Nanobody mutations at a helical site on a DUF1311 domain-containing protein

A surface that mixes exposed hydrophobic side chains with charged ones poses a chemical problem: a binder must cover the nonpolar groups while leaving each nearby charge either in water or beside a polar partner. The target here, a DUF1311 domain-containing protein from Gammaproteobacteria, presents such a surface, with leucines and a tryptophan set among acidic and basic residues.

Target sequence, possibly a single domain of the protein: MTAFGKTVNDNAICNLPSAMCKLEADLLAADKELNKTYQSILQKNASGGFDDSYVSKGEIRKTLIQSQRAWLLFWDENCKAYYTLNSGGAQRNEAKMECQIDMLQERIQYLKKVYL

Starting nanobody (VHH) sequence: DVQLVESGGGLVQAGGSLRLSCAASGFFLMIRYEYWGRQAPGKGREWVSGIDVWDDTTAYASSVKGRFTISRDNAKNTLYLQMNNLKPEDTALYYCAKLWSGGGGRIYWGQGTQVTVSS

Here is the predicted structure of the unmutated complex.
């Protein structure tokens, strides 16, 4: 089944080779960890964790949301570019997923360092 | 795992309104596209409306444009479809879907909620 013109997997059992299913599981786990980190920052801001700043809670929330949206767009395009660069064919999908995981881990570390 | 549950369907007279909800258990920041589809008895699935969650752009099938409105409550992780001026041809099983952008993509969908429009 396609959505917005894309061919995608169903939300049932992973149909990929075993190594790729492992990468997909790792990618899902990293996404979940990024979301948990992101929500923790929003909660810290709401509870006054940045109140020693000269900048309002509203402005901190707004700039965080804007940076995260921009980062997600960059993440998507950057790993597509890496996919394109990998002309080896058979390993293009693994390379893309490794790029996606690596960028997610770096983003998680950055957000923890800067905000938490 | 992500699970999607639709609600808000029912029996309504032509000209009436319904608001569908799609609640998600689990939250993924890399889900970019969310949409509503429908399937009438004995017909194939039809895309109805979608939203790009990363930039808030929306799109509609021509058959529903001006009558249906897709929206999202990010805090509740819930997708909505406001359906106004309903017609008998809108009768279908309505389902939501979410497209995860990792790897080659993954689609999650719910079981659907029935909408029946009587004349």
């Amino acid at each position: 089944m396609t959505a917005f013109g894309k061919t995608v997997n169903d939300n049932a059992i992973c149909n990929l080779p075993s190594a790729m299913c492992k990468l997909e599981a790792d990618l899902l786990a990293a996404d979940k960890e990024l979301n948990k980190t992101y929500q923790s920052i929003l909660q810290k801001n709401a509870s006054g964790g940045f109140d020693d700043s000269y900048v309002s809670k509203g402005e901190i929330r707004k700039t965080l949301i804007q940076s995260q949206r921009a980062w997600l767009l960059f993440w998507d395009e950057n790993c597509k570019a890496y996919y394109t660069l990998n002309s080896g064919g058979a390993q293009r999908n693994e390379a893309k997923m490794e790029c996606q995981i690596d960028m997610l881990q770096e983003r998680i570390q950055y957000l923890k360092k800067v905000y938490l | 795992d992500v699970q999607l549950v639709e609600s808000g369907g029912g029996l309504v007279q032509a000209g009436g309104s319904l608001r569908l909800s799609c609640a998600a258990s689990g939250f993924f920041l890399m889900i970019r596209y969310e949409y509503w589809g429908r399937q009438a008895p004995g017909k194939g699935r039809e895309w109805v409306s979608g939203i790009d969650v990363w930039d808030d752009t929306t799109a509609y099938a021509s058959s529903v444009k001006g009558r249906f409105t897709i929206s999202r409550d990010n805090a509740k992780n819930t997708l909505y479809l406001q359906m106004n001026n309903l017609k008998p041809e809108d009768t279908a099983l309505y389902y939501c879907a979410k497209l995860w952008s990792g790897g080659g993509g993954r689609i999650y969908w719910g079981q659907g909620t029935q909408v029946t429009v009587s004349s």

All structures and binding outcomes below are computed predictions, not measurements. Residues are numbered sequentially along each chain, without an antibody numbering scheme.

In the starting model, the binder's CDR1 loop lies along the target helix bearing Asp31 and Asn35, CDR2 meets the helix bearing Arg69 and Trp75, and CDR3 reaches target Glu24, Lys96 and Gln100. Each candidate carries one mutation in the binder and is compared with the running best, initially the starting design.

1. Arg32Glu is predicted to destabilize the complex greatly. In CDR1, binder Arg32 forms a salt bridge with target Asp76, whereas the glutamate candidate cannot be placed on the target with confidence. Reversing the charge probably turns an attraction into repulsion between carboxylates. Arginine stays.

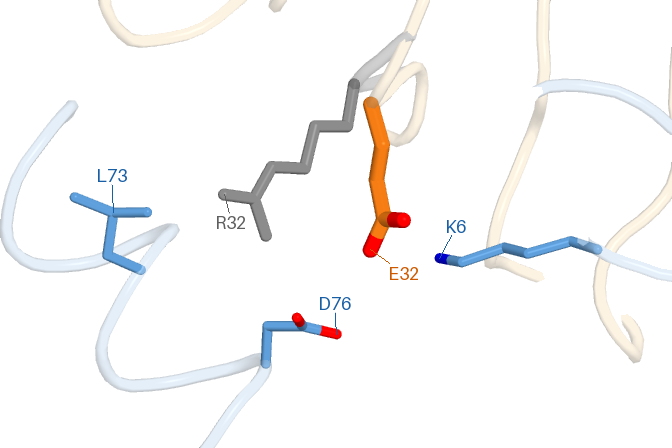
Arg32Glu is overlaid on the earlier pose near target Lys6, Leu73 and Asp76, with the old side chain in gray, the new one in orange and target residues in blue. Here and below, any dashes link polar atoms that lie close in one sampled model; the text follows the consensus of the predictions, so the two can differ.

2. The Ser101Val candidate is expected to be a much stronger binder and becomes the running best. Serine at this CDR3 position rests against target Trp75, while valine only grazes target Trp75, Asp76 and Gln100. The pose shifts: binder Phe28 gains a backbone hydrogen bond to target Asn35, and binder Leu29 moves from target Leu34, Asn35 and Tyr38 onto Leu28 and Asp31. A small nonpolar group may suit the neighborhood of the target's tryptophan better than a hydroxyl, but such light contacts do not explain the size of the gain.

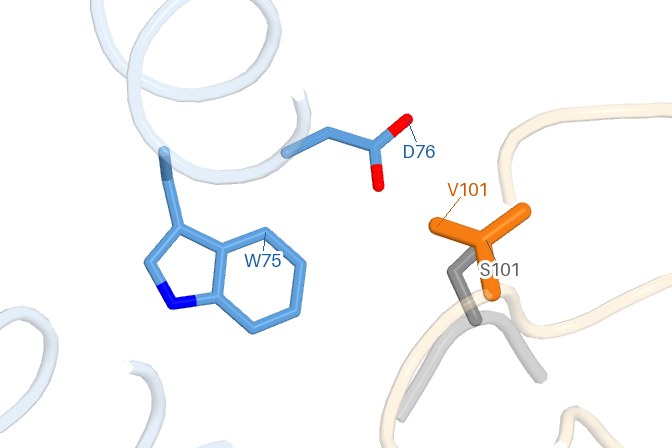
Ser101Val is shown beside target Trp75 and Asp76.

3. For Gly103Asp, made on the design that now carries Val101, the predicted effect is strongly negative. The backbone of this CDR3 glycine hydrogen-bonds to target Lys96 and Gln100, and with aspartate no reliable pose emerges. Glycine permits close approaches and backbone angles that other residues resist, and either could matter for these bonds.

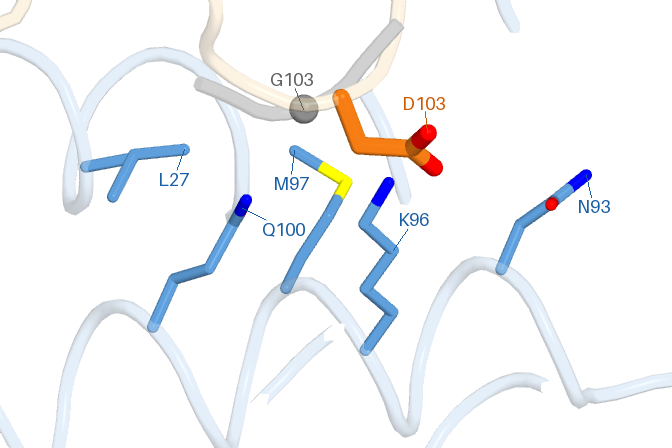
Gly103Asp appears with target Leu27, Asn93, Lys96, Met97 and Gln100.

4. Gly102Leu is predicted to destabilize the complex severely. The original CDR3 glycine makes only glancing contact with target Leu27, Trp75 and Gln100. Although leucine would match the nonpolar neighbors chemically, the candidate has no dependable placement, suggesting that the loop lacks the room or the flexibility to accept it.

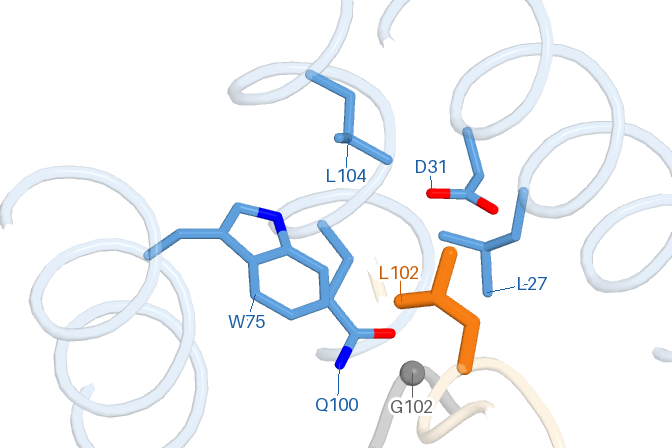
Gly102Leu is drawn among target Leu27, Asp31, Trp75, Gln100 and Leu104.

5. With Arg106Leu, the nanobody is expected to be a far weaker binder. Arg106 in CDR3 forms a salt bridge with target Glu24 and lies against target Leu28, while leucine merely brushes Glu24. The binder shifts, bringing its Leu29 back to target Leu34 and Asn35 and its Met30 onto target Trp75. Loss of the charge pair is the likely cost.

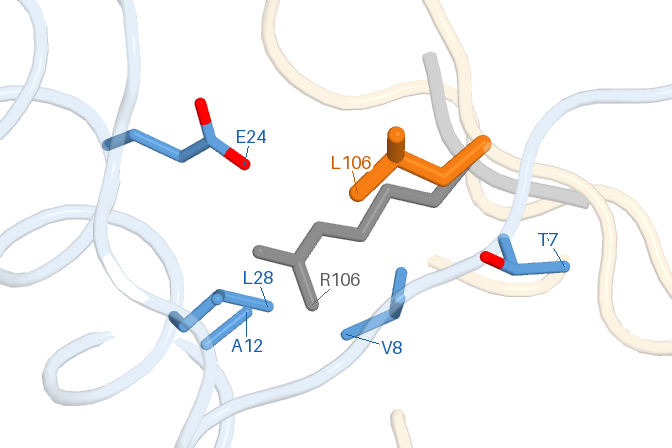
Arg106Leu is shown with nearby target residues, including Val8, Glu24 and Leu28.

6. The predicted effect of Gly102Tyr is large and negative. Tyrosine lies against target Trp75, which glycine hardly reaches, but the pose changes. Binder Phe28 gives up its hydrogen bond to target Asn35 and settles on target Leu28 and Asp31 in place of binder Leu29. The added aromatic contact may come at the price of a distorted CDR3.

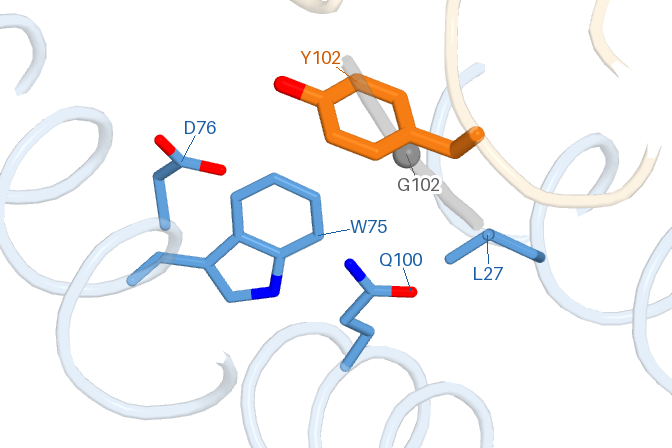
Gly102Tyr appears beside target Leu27, Trp75, Asp76 and Gln100.

7. Gly102Thr is expected to give a much weaker binder. The light contacts of glycine with target Leu27, Trp75 and Gln100 give way to an uncertain pose. Since a small polar residue fares poorly, as leucine and tyrosine do, the position probably depends on glycine's minimal size or backbone freedom.

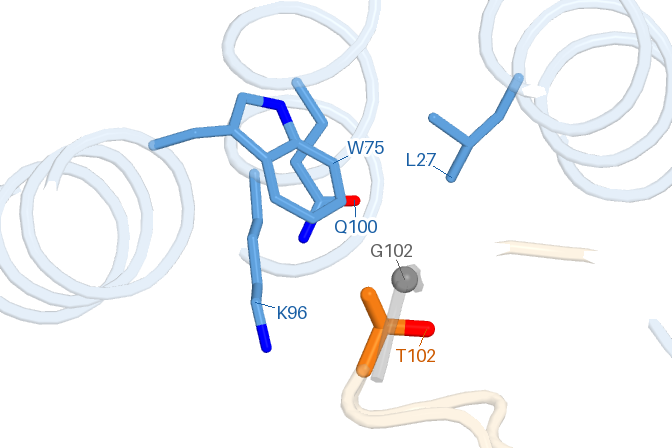
Gly102Thr is superimposed on the earlier pose, with target Leu27, Trp75, Lys96 and Gln100.

8. Met30Gln has a strongly negative predicted effect. In the running best, this CDR1 methionine makes a backbone hydrogen bond to target Asp31 and nestles against Asp31, Leu34, Asn35 and Leu72. The glutamine candidate finds no convincing arrangement. Glutamine is similar in length, so the likely difficulty is burying a polar amide among the target's leucines.

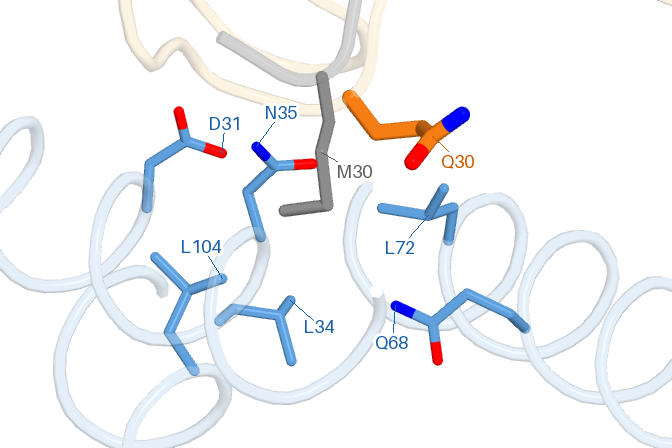
Met30Gln is drawn with target Asp31, Leu34, Asn35, Gln68, Leu72 and Leu104.

9. Arg106Asn is predicted to destabilize the complex substantially. Where arginine pairs with target Glu24 and touches target Leu28, asparagine leaves the binder without a trustworthy pose. Neither this short polar residue nor leucine substitutes, which points to a need for positive charge, long reach or both.

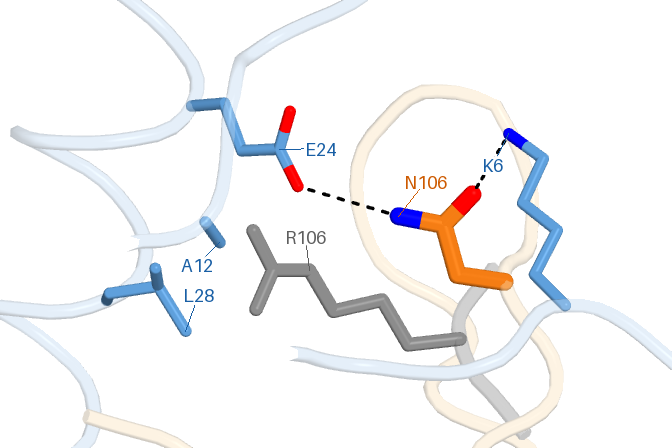
Arg106Asn is shown near target Lys6, Ala12, Glu24 and Leu28.

10. The Gly103Val candidate is expected to be a far weaker binder. Glycine's backbone bonds to target Lys96 and Gln100, but with valine the complex cannot be modelled confidently. Valine is uncharged, so crowding or backbone strain accounts for this result and the aspartate result better than charge does.

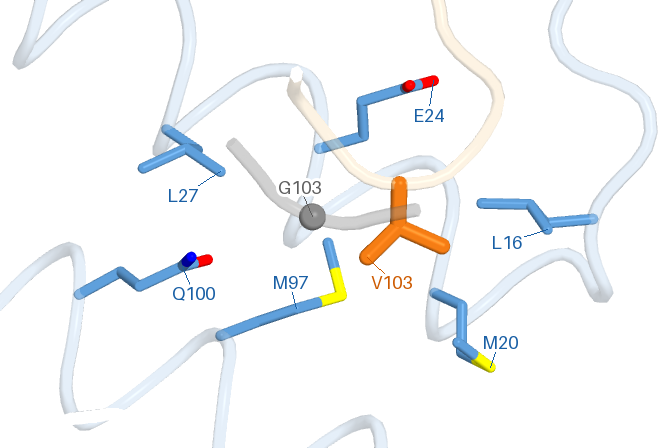
Gly103Val appears among target residues including Glu24, Leu27, Met97 and Gln100.

11. For Tyr108Ile, the predicted effect is sharply negative. The CDR3 tyrosine rests on Val8, near the target's amino terminus, whereas isoleucine keeps no consistent contact with the target. The binder moves, and its Met30 and Trp54 gain contact with target Trp75 and Asp76, respectively. The shorter, branched side chain may be unable to span the same gap as the ring.

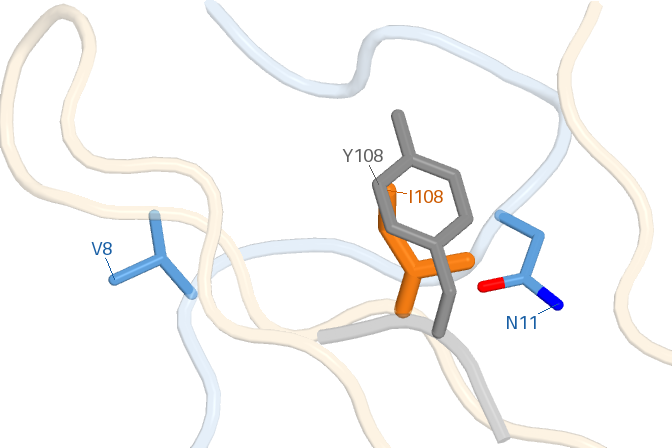
Tyr108Ile is drawn with target Val8 and Asn11.

12. Val53Gln is predicted to leave the stability of the complex essentially unchanged. Valine in CDR2 skims target Arg69, and the glutamine candidate forms a backbone hydrogen bond to that residue. The bond brings no evident benefit, perhaps because it only replaces one with water. The running best keeps valine.

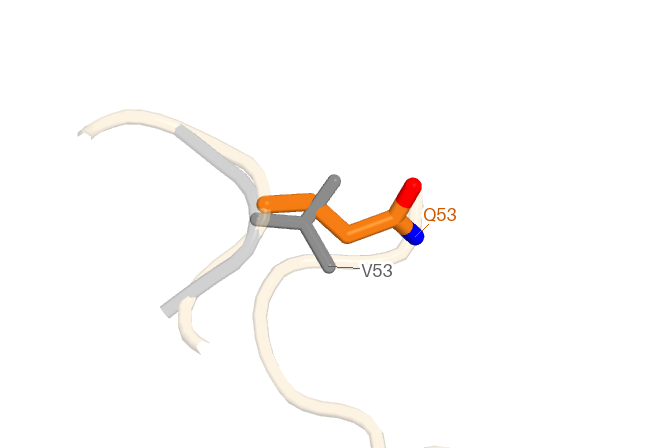
Val53Gln is shown with no target residue close enough to be drawn.

13. Gly103Ala is predicted to destabilize the complex by a wide margin. Alanine keeps the backbone hydrogen bond to target Gln100 and adds contact with target Met97, but the bond to target Lys96 disappears, and CDR1 rearranges as the pose shifts. Even a methyl group appears to be too much here, in line with the aspartate and valine results.

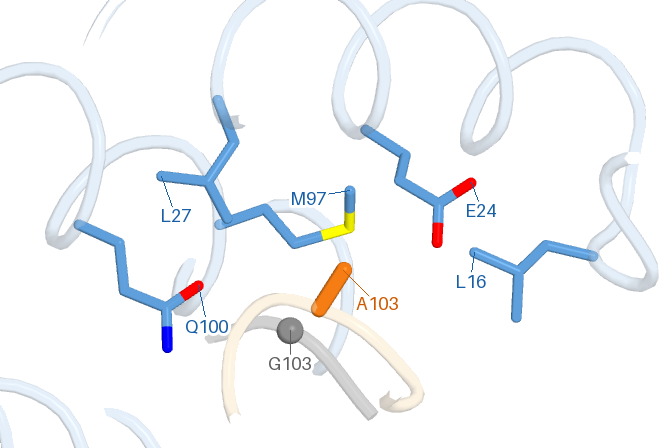
Gly103Ala appears with target Leu16, Glu24, Leu27, Met97 and Gln100.

14. A much weaker binder is expected from Trp100Ser. The CDR3 tryptophan covers target Leu27, Leu28 and Asp31 and also hydrogen-bonds to Asp31. Serine makes no lasting contact, and binder Leu29 slides toward target Leu34 and Asn35. An indole offers a broad nonpolar face together with a hydrogen-bond donor, a combination that seems well matched to leucines beside a carboxylate.

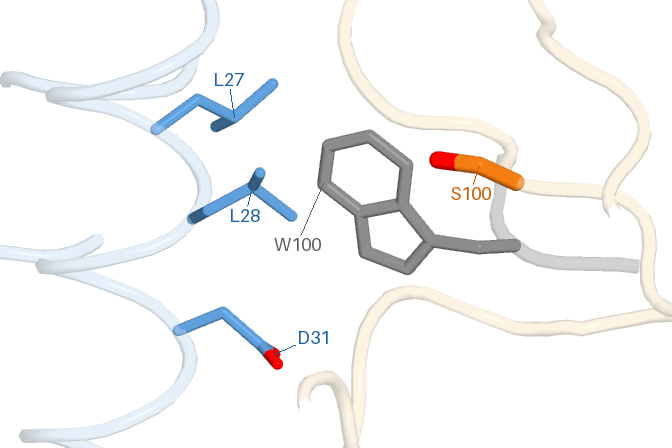
Trp100Ser is shown beside target Leu27, Leu28 and Asp31.

15. The predicted effect of Trp100Leu is strongly negative. No reliable pose replaces the one in which tryptophan meets target Leu27, Leu28 and Asp31. Leucine is nonpolar, but it is smaller and its side chain cannot donate a hydrogen bond, so hydrophobicity alone appears insufficient.

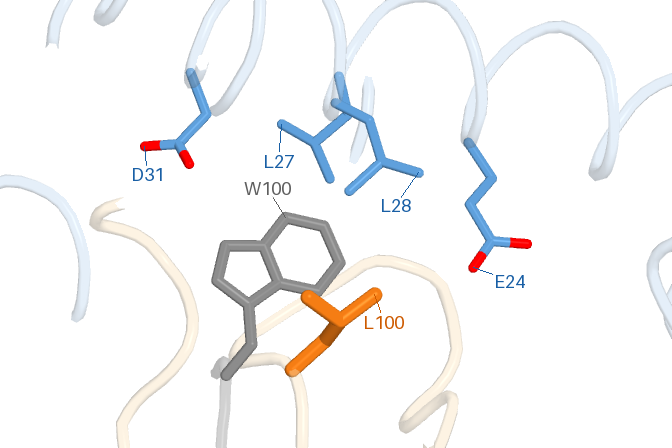
Trp100Leu is drawn with target Glu24, Leu27, Leu28 and Asp31.

16. Val101Tyr is predicted to destabilize the complex greatly. Valine's faint contacts with target Trp75, Asp76 and Gln100 give way to tyrosine lying against target Lys6 and Asp76. The pose shifts, and the backbone hydrogen bond to target Asn35 passes from binder Phe28 to Phe27. With valine preferred over both serine and tyrosine, the position seems to suit a compact nonpolar residue, and Val101 is retained.

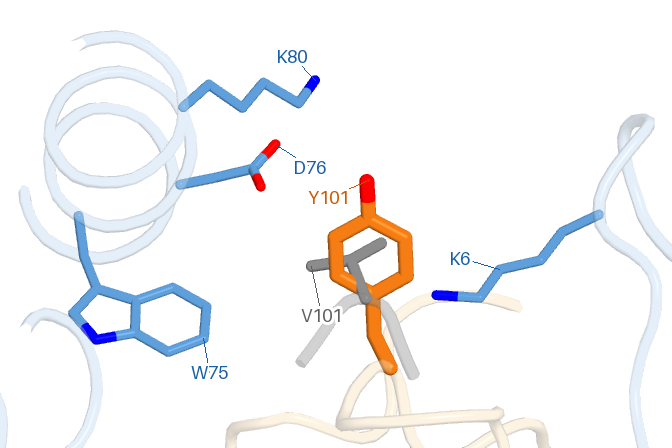
Val101Tyr appears near target Lys6, Trp75, Asp76 and Lys80.

17. The Tyr108Met candidate is expected to be a much weaker binder. Tyrosine contacts target Val8, whereas methionine leaves the binder's placement unresolved. Taken with the isoleucine result, this suggests a role for the ring or its hydroxyl, although the Val8 contact alone hardly explains so large an effect.

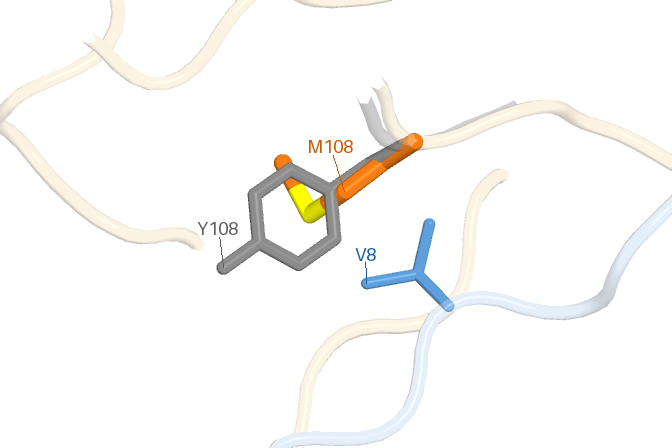
Tyr108Met is overlaid on the earlier pose beside target Val8.

18. Trp100Thr has a large negative predicted effect. Tryptophan's fit against target Leu27, Leu28 and Asp31 is exchanged for a poorly defined pose. Threonine can donate a hydrogen bond but, like serine, is probably too short to reach the aspartate or cover the leucines.

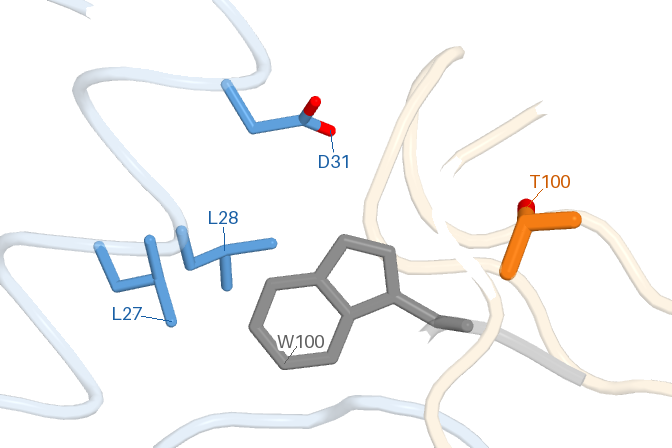
Trp100Thr is shown with target Leu27, Leu28 and Asp31.

19. Phe28Leu is predicted to stabilize the complex and is carried forward. Phenylalanine at this CDR1 position has a backbone hydrogen bond to target Asn35, while leucine instead fits against target Leu28, Asp31 and Lys32. In the shifted pose, binder Leu29 trades its packing against target Leu28 and Asp31 for Leu34 and Asn35, and gains a backbone hydrogen bond to Asp31. Binder Met30 loses contact with target Asn35. The smaller side chain may let CDR1 sit more comfortably along the helix.

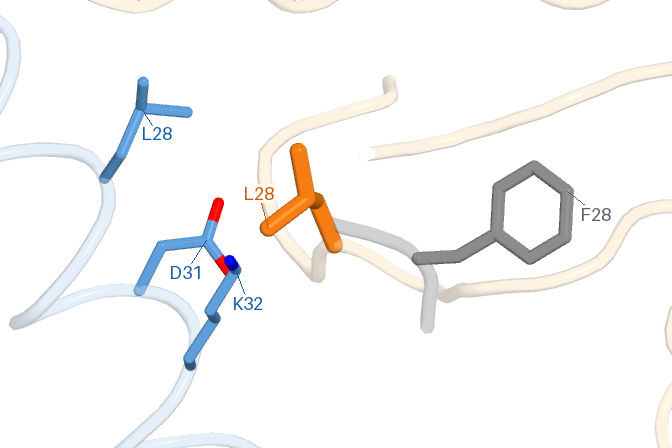
Binder mutation Phe28Leu is drawn with target Leu28, Asp31 and Lys32.

The best design overall is Ser101Val+Phe28Leu. It is expected to be a much stronger binder than the starting nanobody, although its interface is predicted with only moderate confidence.

Final sequence: DVQLVESGGGLVQAGGSLRLSCAASGFLLMIRYEYWGRQAPGKGREWVSGIDVWDDTTAYASSVKGRFTISRDNAKNTLYLQMNNLKPEDTALYYCAKLWVGGGGRIYWGQGTQVTVSS

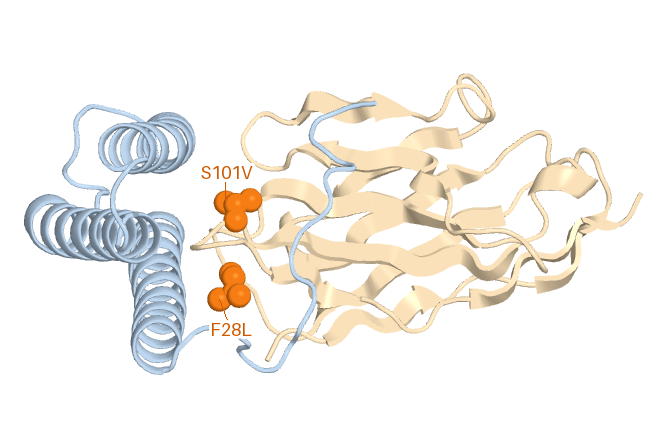
The whole final complex is shown with the target in pale blue, the binder in pale orange and the side chains of Ser101Val+Phe28Leu as orange spheres.

Against this target, the predictions favor a binder that gives the acidic residues partners while covering the nonpolar surface between them. Binder Arg32 and Arg106 supply long, positive side chains for target Asp76 and Glu24, respectively, and binder Trp100 both covers target Leu27 and Leu28 and hydrogen-bonds to Asp31. Binder Met30, finally lying against target Leu72, Trp75 and Leu104, is preferred over polar glutamine. The final model also places binder Trp54 on the target helix around Leu72 and Trp75, binder Asp56 opposite target Arg69, and framework Trp47 on target Phe4, though no candidate tests these positions.

The predictions also favor modest size in parts of the binder's loops: leucine over phenylalanine at 28, valine over serine or tyrosine at 101, and glycine at 102 and 103. Tyrosine is preferred over isoleucine or methionine at 108, although it is not among the main contacts of the final model, while position 53 accepts valine or glutamine about equally. The changes to avoid are charge reversal at 32, shorter neutral residues at 106, smaller residues at 100 and added bulk from 101 to 103, where a new contact can accompany much weaker predicted binding.